Student: The target is RNA polymerase sigma-70 factor from Muribaculaceae: MQENPKESSDVQLLERVHKGDSGALGLLYIRYSARVYDLALHFSGNEKEAEDITQNVFSRLWERRELLTNICSLKAYLFRMTRNEILTLFRHRKVERGYARQQMEKEPQHAPDSSMKVTTTELVEMIDIAIERMPELRKRIFMMSRYDEMTYAEIARHLDISPRTVQYHIGKALNELRKLMDVMVLFV

The starting minibinder is: NDALALIEFFKWLFNGALAQQIDNLKEELKKLKEDDDDDDDDDDDDEEFLEYLEEQLKEFQEYYKSFKETFKAFLEAVKEEEEEEEKK

This is the structural model for those sequences.
């Protein structure tokens, strides 16, 4: 286990993890944990939740180690596991307002499909989720600018707000989506 | 096909929107500098807002530049993966 993490391929490390080599899992953690954490943090907005998601992803990678010989792209597998944890987090937040908390534990326990690389559709899905999670006014402003092709002045008049407020929300939306893209590229 | 879809998505979401934001920030900076004859005694607030706008402009100009590079890397990664699948 004295290998440089950059020298061992994902496939080689996954084969070792499949055989119960916890040192190889440690090398995969070193290689990928920051990417998983950054993606989780983008959506959770909370360092503790991002840490928990990261731990869950790698714990489940270890728990499902007997299935690892079926993985063609570890990056895609990790992306999908992280996405699933993020979606589970969002369901928990929604249910904590007084509805069926038990339903949060029913989300898929299945290993994600890892036979393919991350697709364009999956990347667009994450961006759409990020837009849907924006504060309502920011989401409206961004969609009016992008879908309805309205100028900032037109949006300002339509919503009865200042053009500077429009500019502010567009800037925040672009910063958020840019950071998301920078992180997602690391899984492609 | 997937590459064309990515190019159109890139133009819609990032390239056009970033350019528009940069242009709006430049316009706001021009207005603030041309409007220095108002005798407004909120000079400290104006200087803070000017600094904010200049910082935002620099940040978005850097995003625009690095986003073009990130987009190139992203497209190359997708093309490489598609080519590997076609060999199978």

Tutor: All structures and binding outcomes here are computational predictions, and none has been measured.

Student: What does Q20→F do in the binder?

Tutor: The mutant ranks worse than the starting design, which remains the current lead. Q20 on helix 1 rests against target Y152. Phenylalanine could in principle stack there, but the binder gets no reliable placement, so the ring may be too bulky for this spot.

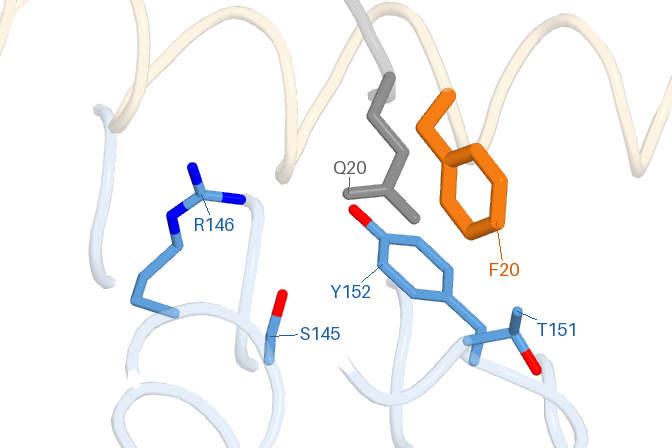
Q20→F overlaid on the earlier pose near target R146 and Y152, with the old side chain gray, the new one orange and target residues blue. Here and below, any dashes link polar atoms that lie close in one sampled model; the text follows the consensus of the predictions, so the two can differ.

Student: And L18→R?

Tutor: Predicted affinity falls. Binder L18 lies against target L174, and with arginine the docking becomes uncertain. A charged group is probably a poor partner for that leucine.

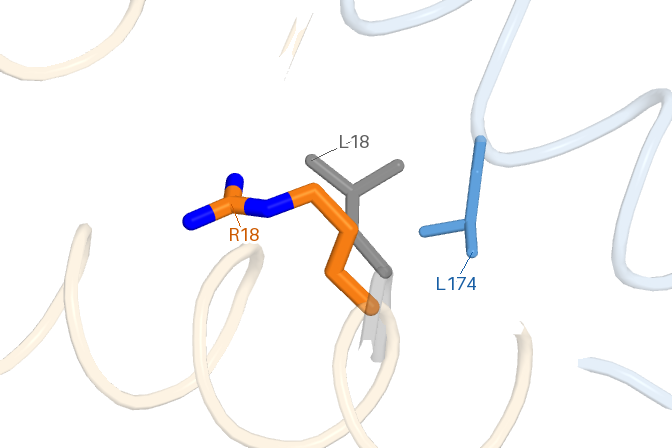
L18→R beside target L174.

Student: What about Q20→K + N24→H?

Tutor: The pair ranks lower. Both original residues touch target Y152, and the mutant has no dependable pose. Neither replacement of Q20 has helped, though here the histidine could also be responsible.

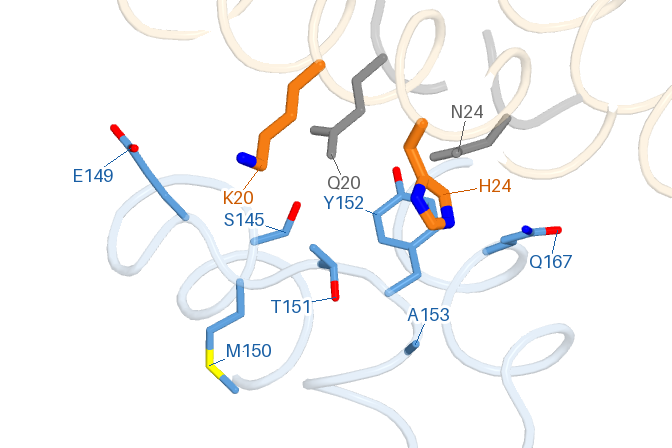
Q20→K + N24→H near target T151, Y152 and Q167.

Student: How does E28→R fare?

Tutor: It is inferior by the score. Binder E28 only grazes target Q167, yet the mutant's placement is unclear. Target R164 is nearby, so turning a negative charge positive may introduce repulsion.

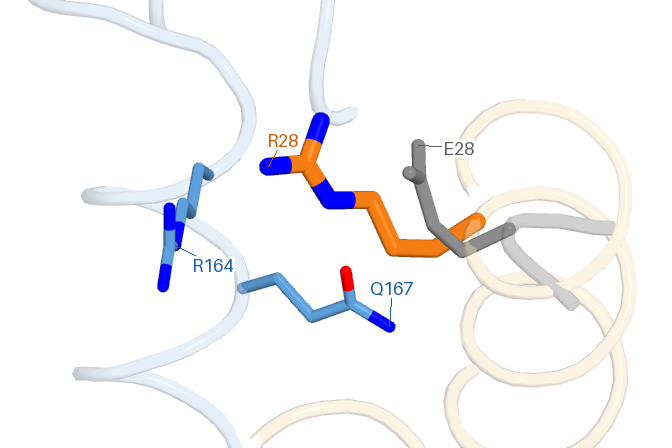
E28→R near target R164 and Q167.

Student: And L13→N + E28→K?

Tutor: This is predicted to impair binding, and no convincing complex emerges. L13 sits against target F142 and L177, a greasy surface ill suited to asparagine, while lysine repeats the charge reversal at 28. Either could account for the drop.

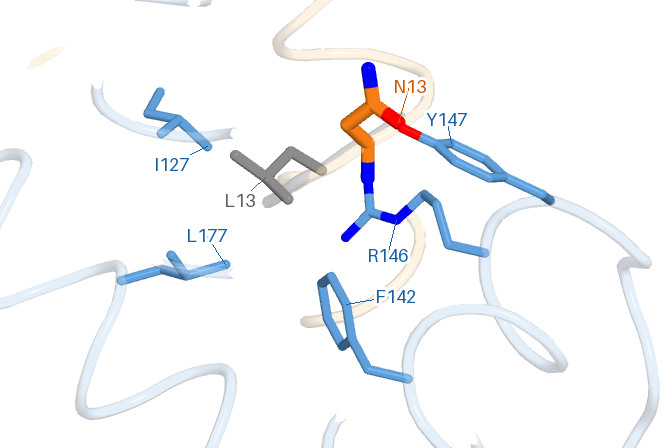
L13→N among target I127, F142 and L177.

Student: What happens with K11→I + Y63→R?

Tutor: It ranks worse, with the binding mode unresolved. Binder K11 has no consistent target contact, whereas Y63 on helix 2 leans on target N175 and R178. Losing the ring and placing arginine beside arginine is a plausible cause, but the two mutations aren't separated.

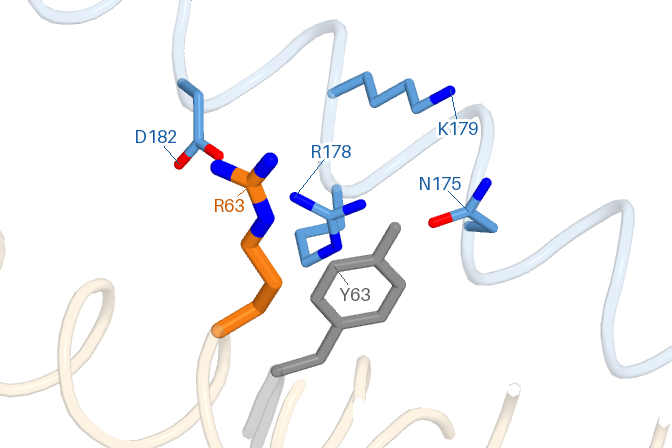
Y63→R near target N175, R178 and K179.

Student: What about S66→Y?

Tutor: The rank is essentially unchanged, so the current lead stays. Serine hydrogen-bonds to target R178, while tyrosine merely brushes target D182. That bond seems dispensable.

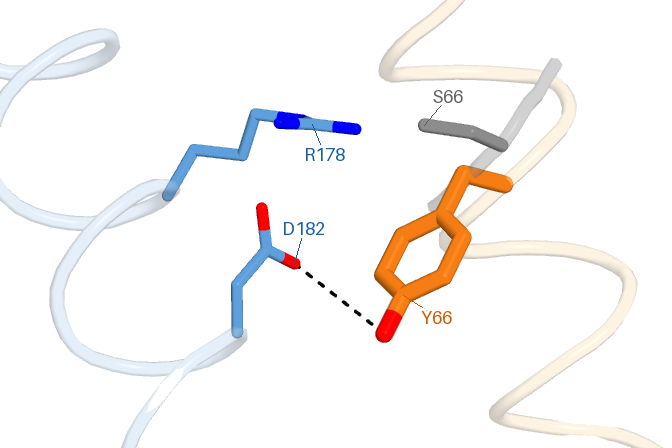
S66→Y near target R178 and D182.

Student: And L6→V + F74→V?

Tutor: Predicted affinity holds about level, and neither is kept. Valine at 6 preserves the contact with target T120. Valine at 74 gives up phenylalanine's packing on target L123, M181, V185 and V188, and binder E81 loses its salt bridge to target K117. The contacts don't explain why this costs so little.

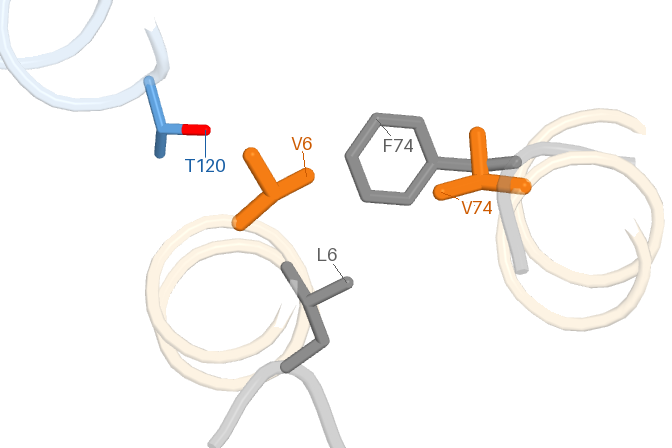
L6→V + F74→V near target T120, with the old binder overlaid on the new pose.

Student: What does Q61→K do?

Tutor: It ranks higher and becomes the current lead. Neither side chain at this helix 2 position steadily touches the target. Elsewhere, binder T70 gains packing on target M181, and binder E80 forms a salt bridge with target K117. Any benefit is probably indirect, perhaps through the charge balance of this very acidic binder.

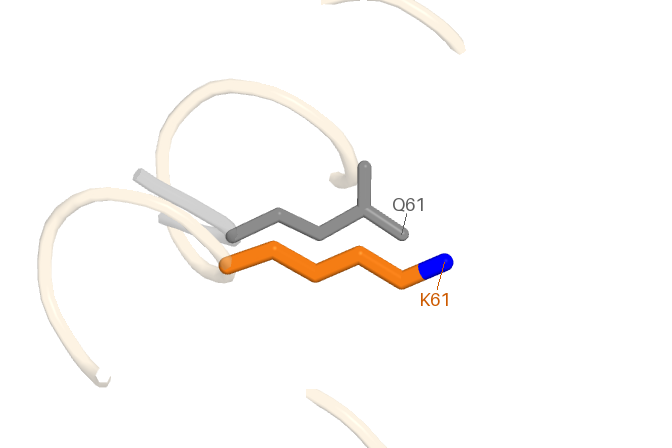
Q61→K, with no target residue close enough to show.

Student: How about D2→E + Q21→L on that background?

Tutor: Predicted affinity falls sharply, and the pose can't be trusted. D2 touches target T120, with a backbone hydrogen bond. Q21 hydrogen-bonds to target Y152 and the backbone of Q167, and contacts L174. Leucine's side chain can't make those bonds, so it is a likelier culprit than the conservative D2→E, though neither is tested alone.

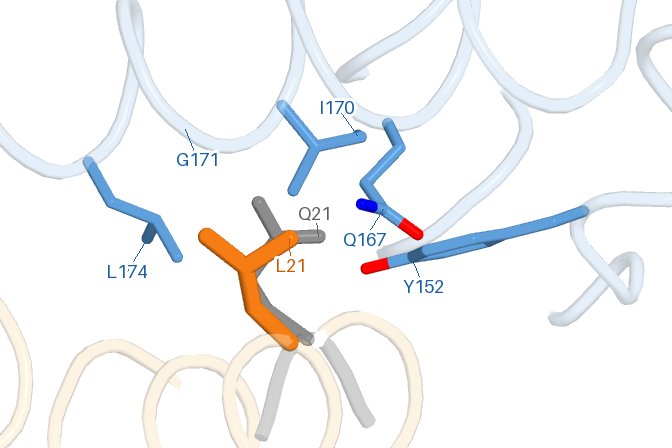
Q21→L among target Y152, Q167 and L174.

Student: And A5→K + T70→A?

Tutor: This mutant is superior by the score, and both mutations join Q61→K in the current lead. A5 skims target T120, while lysine makes no lasting contact. T70 packs against target M181 and hydrogen-bonds to D182, while alanine only grazes M184.

The pose shifts: binder D2 gains target V124, and L6 gains L123 and V124, although D2 loses its backbone bond to T120 and Y63 lets go of N175. Better hydrophobic seating may outweigh the lost bonds, but neither mutation can be credited alone.

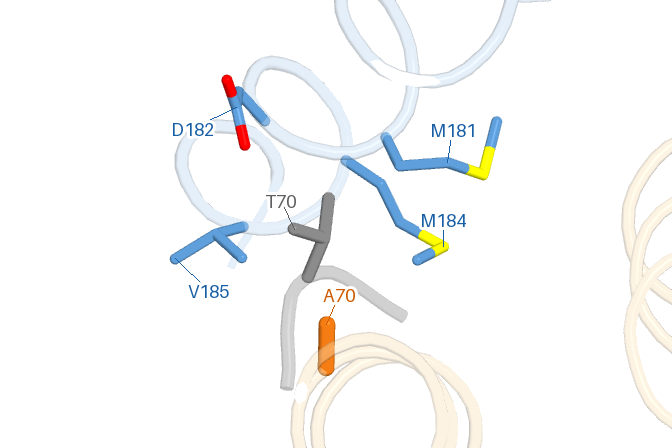
T70→A near target M181, D182 and M184.

Student: What does Y63→A do?

Tutor: It ranks far lower. In the current lead, Y63 packs against target L174 and R178 and makes hydrogen bonds there, including to the backbone. Alanine scarcely reaches R178, and binder F10 also loses target L123 and M184. Together with the earlier arginine mutant, this suggests the site needs tyrosine's ring and perhaps its hydroxyl.

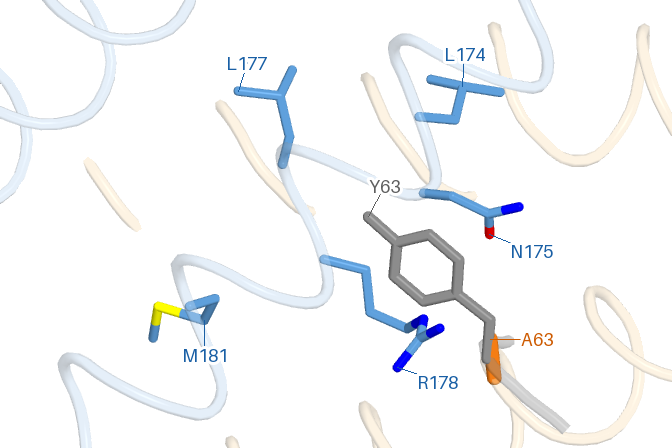
Y63→A near target L174, N175 and R178.

Student: And F60→N?

Tutor: It is predicted to impair binding severely, leaving no credible pose. Binder F60 covers target G171, L174 and N175. Glycine leaves room on a helix surface for a flat ring, which small, polar asparagine presumably can't fill.

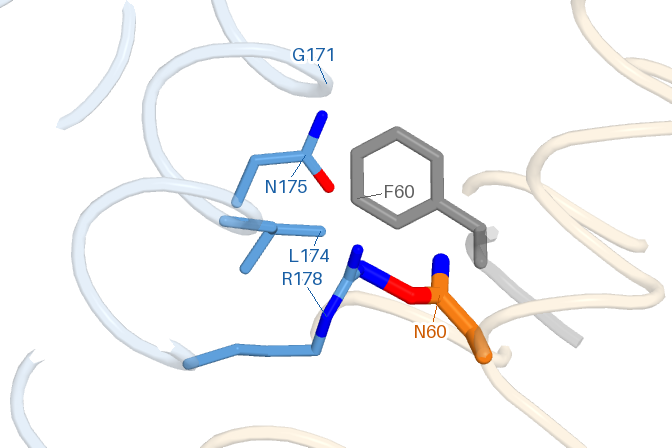
F60→N near target G171, L174 and N175.

Student: What about L18→I?

Tutor: That ranks much worse. In this pose, both residues touch target L174 only lightly. Binder F74 gains target V188, but D2, F9 and F10 lose target V124, F142 and L123, respectively. The local contacts don't explain so large a drop. Since arginine also ranks lower, helix 1 may depend on leucine's particular shape here.

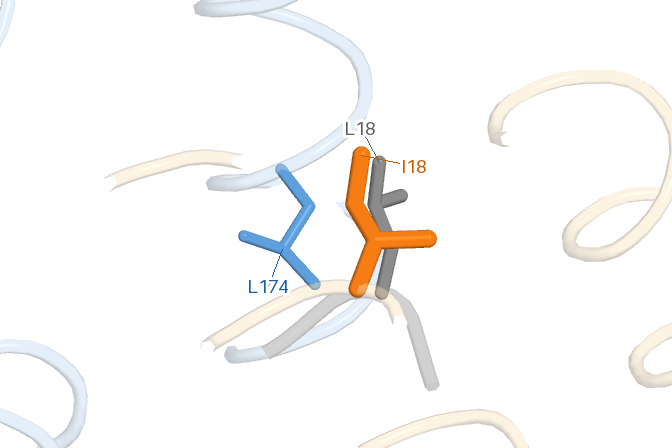
L18→I beside target L174.

Student: How does A77→I fare?

Tutor: Predicted affinity rises greatly, making this the current lead. Alanine, late in helix 2, hardly reaches target F187 and V188. Isoleucine packs against target T119 and V188, apparently filling a gap between these loop residues. Binder F9 trades target F142 for M181, and Y63 regains its packing and hydrogen bond with target N175, while D2 and L6 give up some contact.

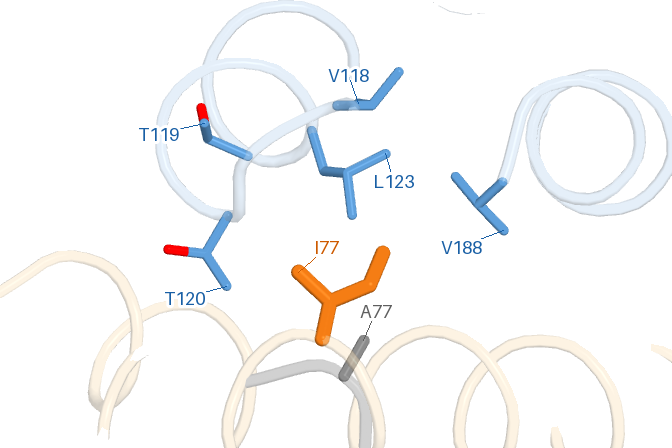
A77→I near target T119 and V188, with the old binder overlaid on the new pose.

Student: And F49→Y?

Tutor: It is inferior by the score and is not kept. Binder F49 has no persistent target contact in the current lead, while tyrosine packs against target R164 and hydrogen-bonds to it. However, binder Y63 loses target N175, and S66 loses R178. The new bond may come at the expense of the fit further along helix 2.

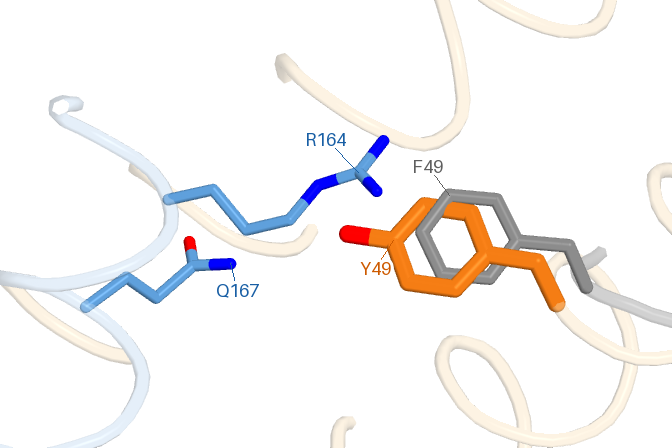
F49→Y near target R164 and Q167, with the old binder overlaid on the new pose.

Student: Which design is best overall?

Tutor: The one carrying A5→K + Q61→K + T70→A + A77→I, which ranks far above the start and has a confidently predicted interface: NDALKLIEFFKWLFNGALAQQIDNLKEELKKLKEDDDDDDDDDDDDEEFLEYLEEQLKEFKEYYKSFKEAFKAFLEIVKEEEEEEEKK

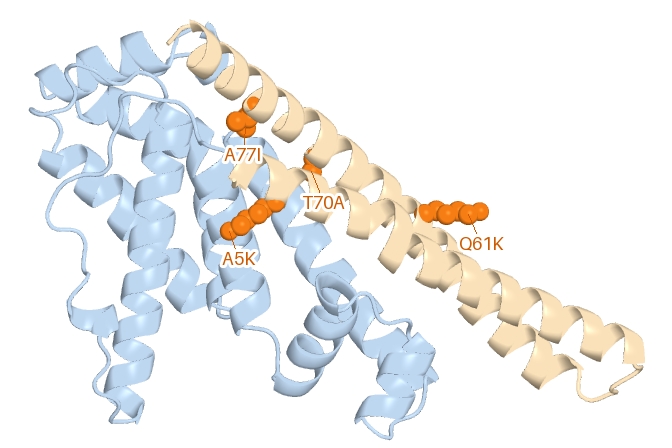
The final complex, with the target pale blue, the binder pale orange and the changed side chains as orange spheres.

Student: So what does this target want from a binder?

Tutor: The predictions favor two helices laying hydrophobic side chains along it. The clearest support is for aromatic F60 over target G171, Y63 against target L174, N175 and R178, and a larger aliphatic residue, I77, between target T119 and V188. Binder L6, F9, F10, F67 and F74 cover the patch running from target V124 to M181, though shrinking L6 and F74 together is tolerated in the starting design.

On helix 1, they favor leucine at 18, glutamines at 20 and 21 beside target Y152, and acidic E28, which forms a salt bridge with target R164 in the final model. They disfavor positive charge at 28, polar replacements for hydrophobic contacts, small residues at 60 or 63, and a new hydrogen bond that comes with lost packing elsewhere.